# Mutating a nanobody against a DUF4911 protein

The target is a DUF4911 domain-containing protein from Desulfurobacteriaceae.

Target sequence: MKKAIMKGRNLLCKVDVKDIAFLNAIFEWYHEVATVRTKDRKEGLIELWIAPTFYEDALKAIDYLKSGGFVKKFEIVKEVGDDWHKE

Starting nanobody (VHH), numbered sequentially along the chain: EVQLVESGGGVVQPGGSLRLSCAASGFTVSKFLMSWVRQAPGKGPEWVSWIFPSRDSTFYADSVKGRFTISRDNSKNTLYLQMNSLRPEDTALYYCARDSGDILDFGLYYSSQGTLVTVSS

Co-folded model of the target and the binder:
Amino acid sequence: MKKAIMKGRNLLCKVDVKDIAFLNAIFEWYHEVATVRTKDRKEGLIELWIAPTFYEDALKAIDYLKSGGFVKKFEIVKEVGDDWHKE
Amino acid sequence: EVQLVESGGGVVQPGGSLRLSCAASGFTVSKFLMSWVRQAPGKGPEWVSWIFPSRDSTFYADSVKGRFTISRDNSKNTLYLQMNSLRPEDTALYYCARDSGDILDFGLYYSSQGTLVTVSS
């Protein structure tokens, strides 16, 4: 029986520029779930580096932040395989 | 023993102001993510403001931005919510809360009292 391999997941997301500081603070406080990287502040692009065991929790958290009205938008654009930006 | 005691609520005319206080004991307010939460009659809870321990970063729900200000006084271990330009829709029971650190469970520790704010003509 093969062992399941759990890997961290990286998501490129589009958010409202006004919410970036709040999202950084939120995930800094909840640092065990994900690390936030701002990829393009003017365009509202952030990357979530989600810890291996927290992928579903991070997705639920995104839905909660949106439906609860804590952020204006939080859209998953695509999953990224690695950090292809070097800055 | 951890305790939070809210005060400062009351009845006020539209356009008026109130300052809510939340006296904390059993922990240091400046070390935790703290928030103000309100519950209007017949509605679920609504988070209206947050203050984070690092750099005193503050955040607000859109419904209160520009009208409400969260702050704390570390010498008194007390959290405040200054509410200006009050509207009837701000009528609610207001609680202060300490966050547990679990993003899926905004684990609130709050007193059973809250403080009632009524905004009416």

All structures and binding effects described here are computed predictions, not experimental findings.

## Trial 1: L33W

Binder L33, in the CDR1 loop, rests against target W29, and the mutation replaces it with a much larger tryptophan. The variant is a poorer predicted binder, so the starting design remains the running best. The calculation cannot place the variant reliably on the target, which leaves its contacts unknown. One possibility is that the broad ring fits badly in a space suited to leucine.

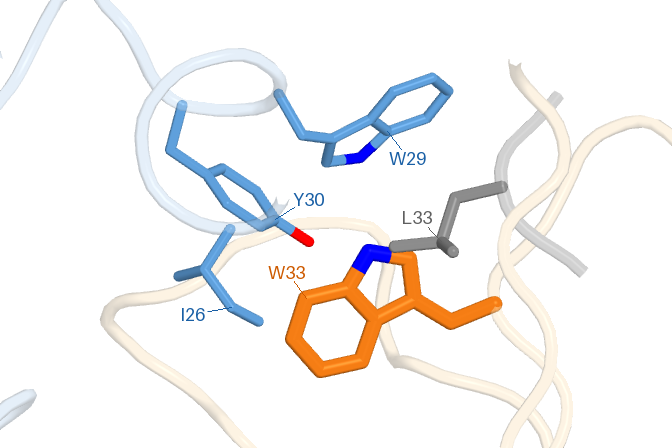
Binder L33W with target I26, W29 and Y30, showing the old side chain in gray, the new one in orange and target residues in blue. The close-ups each come from a single predicted structure, whose polar contacts are dashed; the discussion ignores those that don't recur across predictions.

## Trial 2: R55H

In CDR2, binder R55 forms a salt bridge with target E28. Histidine is shorter and mostly uncharged at neutral pH. The prediction is essentially unchanged, and the mutation is not kept. H55 makes no consistent contact with the target, which suggests that the salt bridge adds little.

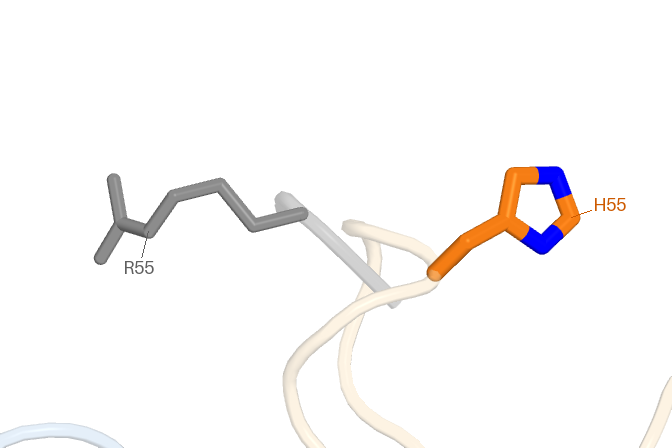
Binder R55H, with the old binder superimposed on the new pose and no target residue near enough to draw.

## Trial 3: R55E

This mutation reverses the charge of the same binder arginine, the partner of target E28. The variant comes out about level with the running best, so R55 stays. E55 has no lasting contact with the target. Water may screen the charges here well enough that neither attraction nor repulsion matters much.

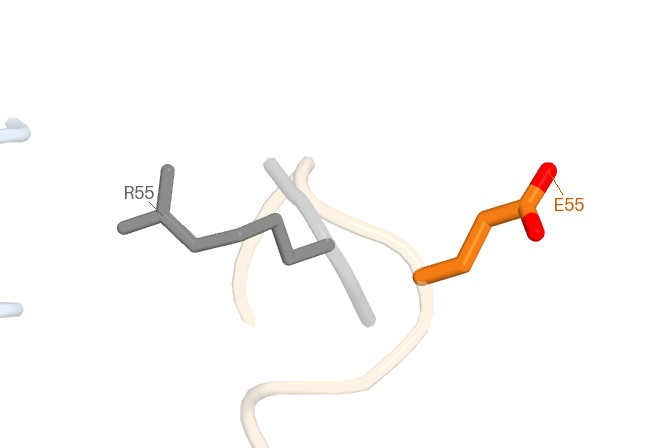
Binder R55E, with the old binder overlaid on the new pose and no target residue within drawing range.

## Trial 4: D99G

Binder D99, near the start of CDR3, hydrogen-bonds to target W29 and Y30 and also lies against Y30. Glycine removes the side chain altogether. The calculation disfavors the mutation, and it is dropped. No dependable binding arrangement emerges, so contacts cannot explain the result. Glycine may leave a gap or make the base of the loop too flexible.

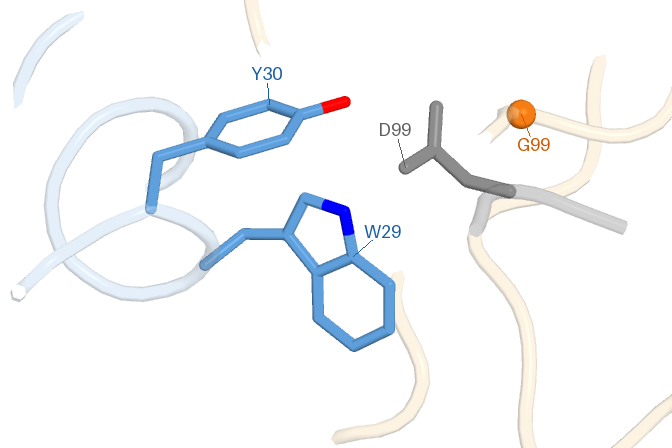
Binder D99G beside target W29 and Y30.

## Trial 5: F32W

The ring of binder F32, in CDR1, lies against target W29, and tryptophan enlarges this aromatic surface. The variant comes out ahead in the prediction and becomes the running best. W32 meets the same partner, W29, and adds no other. The gain may come from fuller contact between the indole rings.

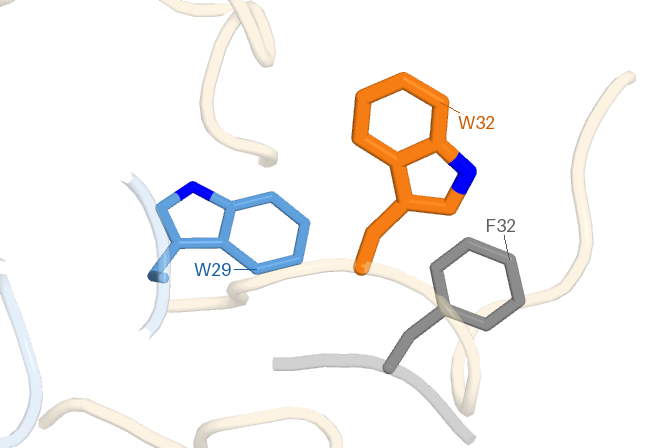
Binder F32W next to target W29.

## Trial 6: L104R

In the running best, binder L104 of CDR3 sits against D57, an acidic residue on a target helix. The mutation exchanges its nonpolar side chain for a long, positively charged one. The result is a far better predicted binder, and L104R is carried forward with F32W.

R104 also lies against D57, although no salt bridge is evident. Charge complementarity is still a plausible reason, since arginine can attract a nearby carboxylate, whereas leucine shields it from water and offers no polar partner in return.

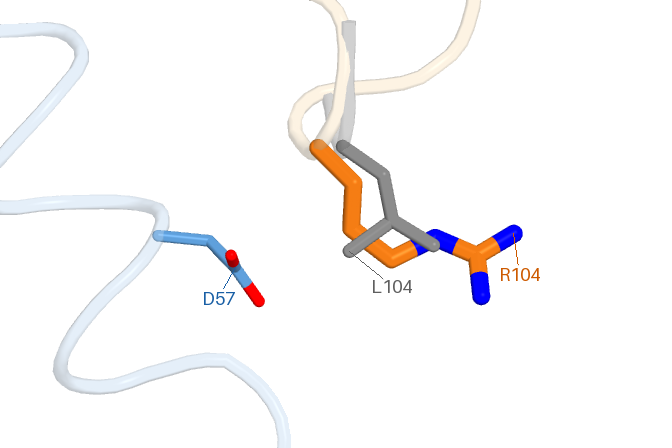
Binder L104R next to target D57.

## Trial 7: L33W

Tryptophan replaces binder L33 in the design that now carries W32 and R104, where the leucine still touches target W29. The variant falls far behind in the prediction and is set aside.

W33 reaches target I26 as well as W29. Target Y30 gains contact with binder D99 and backbone hydrogen bonds with binder G101 and D102. However, binder A61 loses target F70, and binder I103 loses target A61. The large ring probably forces an adjustment that costs more than the added contacts return.

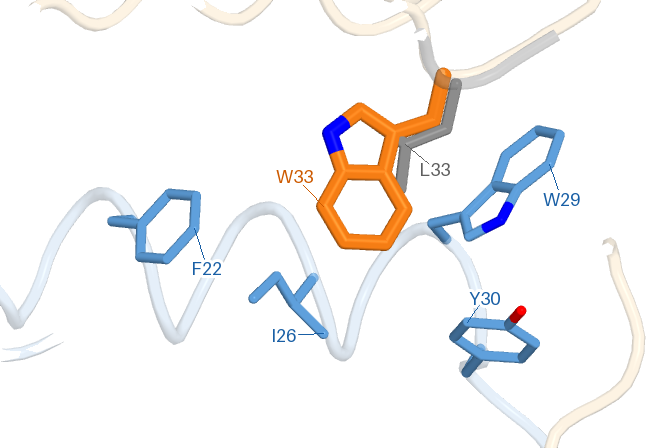
Binder L33W among target F22, I26, W29 and Y30.

## Trial 8: D99I

Binder D99, which hydrogen-bonds to target W29 and Y30, becomes isoleucine, a branched side chain with no polar group. The calculation favors this mutation, and the running best now carries F32W, D99I and L104R.

I99 only grazes W29 and Y30, but the backbone of binder S100 now hydrogen-bonds to both. Binder F52 loses its contact with W29. The aspartate seems dispensable because the neighboring backbone takes over its role. Unlike glycine, isoleucine fills space and restricts the backbone, which may hold the loop in a suitable shape.

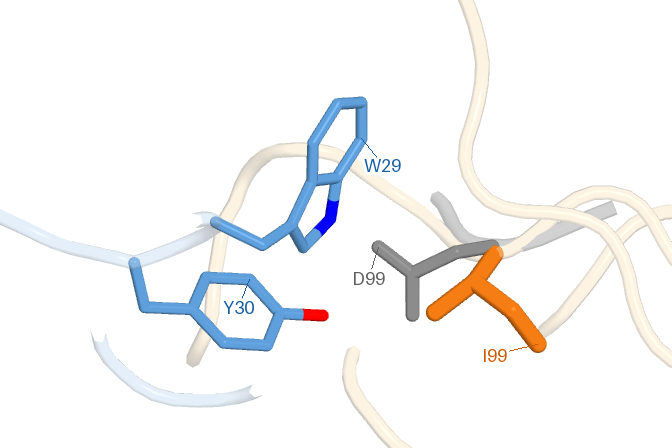
Binder D99I with target W29 and Y30.

## Trial 9: L33W

With I99 in place, binder L33 continues to lie against target W29 and is again changed to tryptophan. This variant is a much poorer predicted binder, so leucine stays.

W33 contacts target I26, W29 and Y30, while binder W50 parts from target L65 and binder A61 from target F70. As in trial 7, local gains accompany losses elsewhere, suggesting that the ring pries the nanobody framework away from its hydrophobic partners.

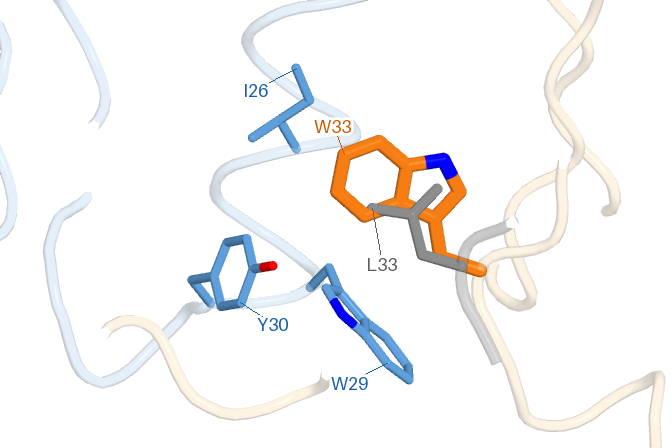
Binder L33W alongside target I26, W29 and Y30.

## Trial 10: D102N

Binder D102, in CDR3, makes only glancing contact with target Y30. Asparagine keeps its approximate shape and removes the charge. The calculation has no clear preference, and the running best retains D102. N102 brushes Y30 just as lightly, so the charge here appears to matter little.

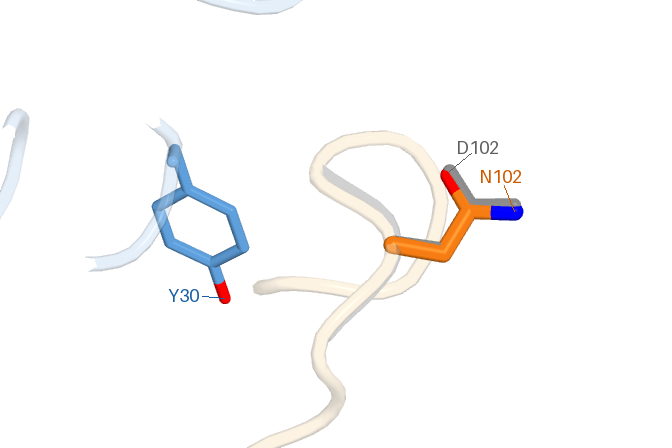
Binder D102N near target Y30.

## Trial 11: F52V

Binder F52, in CDR2, covers F22, A25 and I26 on one face of a target helix. Valine is also hydrophobic but considerably smaller. The variant comes out behind in the prediction and is not kept. V52 makes only faint contact with A25, probably because it is too short to span the patch that the ring covers.

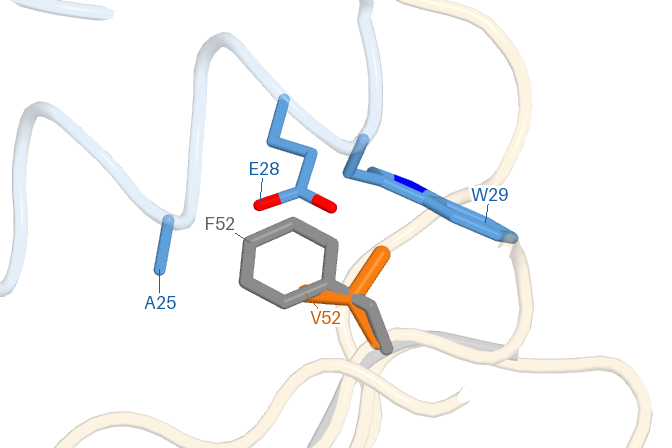
Binder F52V with target A25, E28 and W29, the old binder being superimposed on the new pose.

## Trial 12: F52T

Threonine now replaces the binder ring that lies over target F22, A25 and I26. The mutation is strongly disfavored by the calculation, and F52 remains. Like valine, T52 just reaches A25. The two side chains are similar in shape, so the larger penalty may reflect the cost of placing a hydroxyl group in nonpolar surroundings.

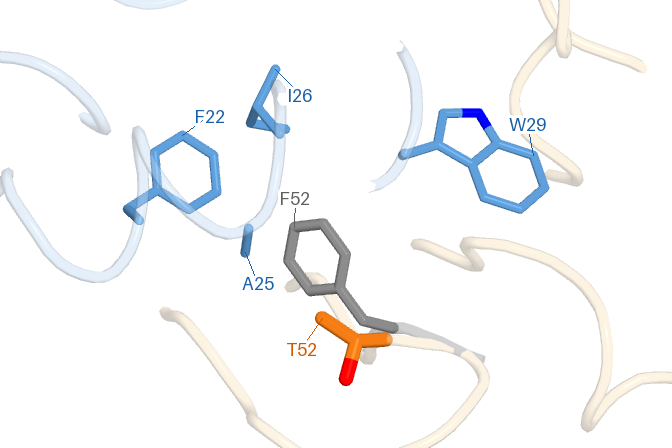
Binder F52T with target F22, A25, I26 and W29.

## Trial 13: R104E

Binder R104 touches target D57 only lightly in the running best, and glutamate reverses its charge. The prediction puts the variant far behind, so arginine is retained.

E104 brings a negative charge close to D57, and the nanobody shifts on the target. Binder P45 gains target G69 and F70, and binder W47 gains target F22. Meanwhile, binder W32 loses target W29, and binder W50 loses target L65 and F70. Repulsion between the carboxylates is the likely cause, in line with the interpretation of trial 6.

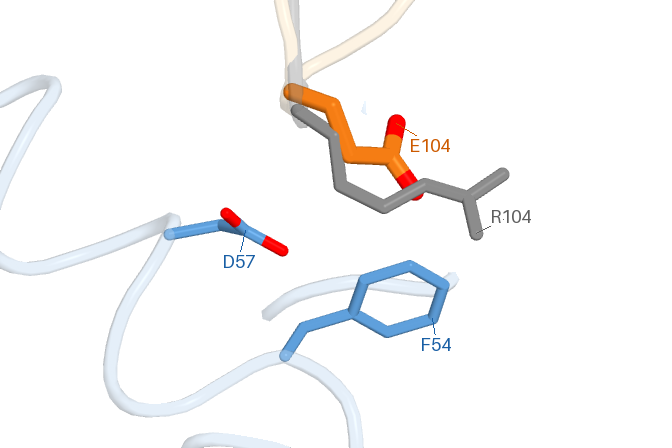
Binder R104E near target F54 and D57.

## Trial 14: F52R

Here a flexible, charged arginine takes the place of binder F52 against target F22, A25 and I26. The variant is a far poorer predicted binder, leaving the running best unchanged.

R52 forms a salt bridge with target E28 instead of covering the helix face. Binder I99 gains contact with target Y30, binder S100 gains a hydrogen bond to it, and binder L108 meets target Y64. Binder W50 and A61 both lose target F70. The new interactions apparently cannot make up for the lost hydrophobic packing.

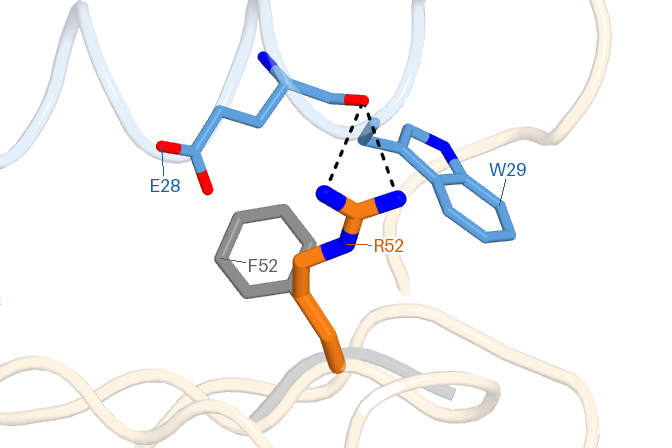
Binder F52R with target E28 and W29, the old binder being overlaid on the new pose.

## Trial 15: P53G

Binder P53, in CDR2, rests its ring against target W29. The mutation swaps the most constrained residue for the most flexible. The calculation strongly disfavors it, and proline stays. G53 keeps no regular contact with the target. Beyond losing W29, glycine may loosen the loop that positions binder F52.

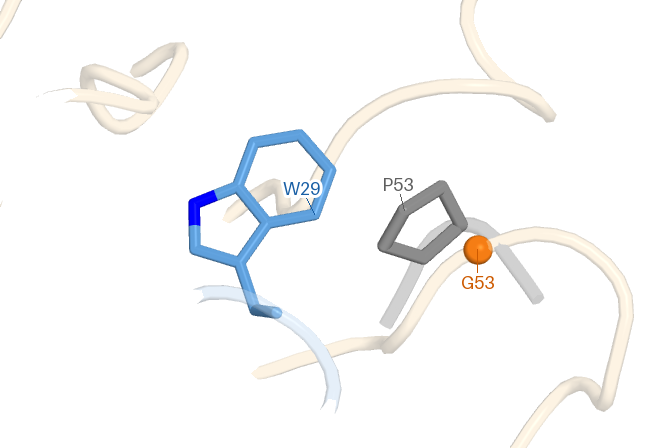
Binder P53G beside target W29.

## Trial 16: L33M

Binder L33, in contact with target W29, becomes methionine, which is similar in volume but longer and unbranched. The variant comes out far behind in the prediction and is not carried forward.

M33 still lies against W29, and binder F52 regains contact with that residue, so the contacts do not account for the penalty. Together with the tryptophan variants, the result suggests that the compact, branched shape of leucine matters here.

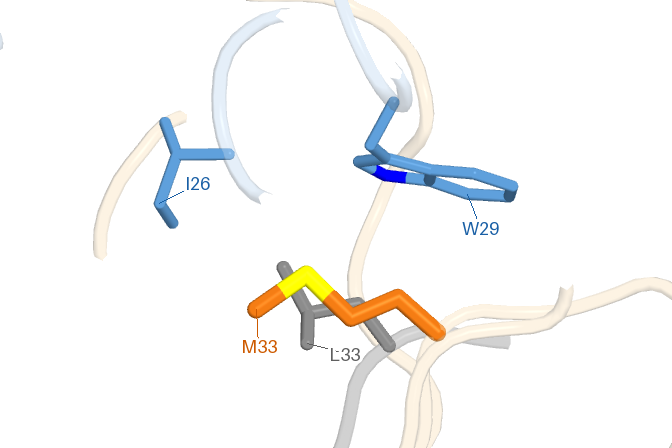
Binder L33M with target I26 and W29.

## What the predictions favor against this target

The overall best design carries F32W, D99I and L104R. It is a far better predicted binder than the starting design, and its interface is modelled with confidence.

Final sequence: EVQLVESGGGVVQPGGSLRLSCAASGFTVSKWLMSWVRQAPGKGPEWVSWIFPSRDSTFYADSVKGRFTISRDNSKNTLYLQMNSLRPEDTALYYCARISGDIRDFGLYYSSQGTLVTVSS

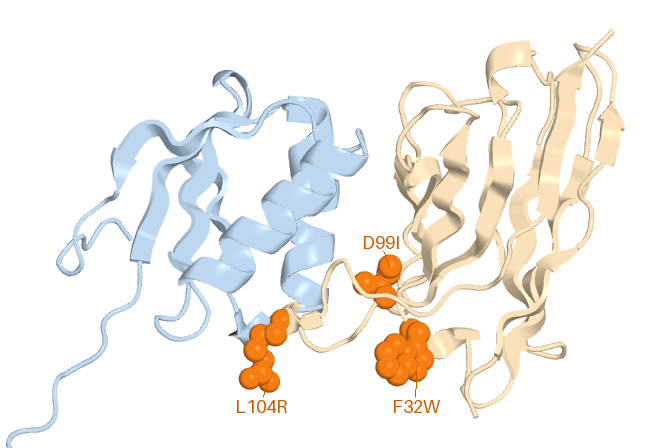
The whole final complex, with the target in pale blue, the binder in pale orange and the side chains of F32W, D99I and L104R as orange spheres.

The predictions favor a largely hydrophobic, closely fitted interface. Binder W32, L33 and P53 gather around target W29, with tryptophan preferred to phenylalanine at 32, leucine to tryptophan or methionine at 33, and proline to glycine at 53. Binder position 52 does best with an aromatic ring over target F22, A25 and I26.

In CDR3, the calculation prefers isoleucine at binder position 99, with the adjacent S100 backbone hydrogen-bonding to target W29 and Y30. At binder position 104, it prefers a positively charged arginine near target D57. The charge changes tried at binder positions 55 and 102 make little difference.

Other residues carry much of the modelled interface, although no trial tests them. Binder W47, W50, F59 and A61 surround target F70, and W50 and F59 also meet target F22. Binder I103 and F106 lie between target Y30 and the helix bearing target A61, while binder D62 forms a salt bridge with target K18.

The predictions argue against longer or bulkier side chains at binder position 33, small or polar ones at 52, glycine at 53 or 99, and a negative charge at 104. They also disfavor giving up the hydrophobic cover at position 52 in exchange for a salt bridge to target E28.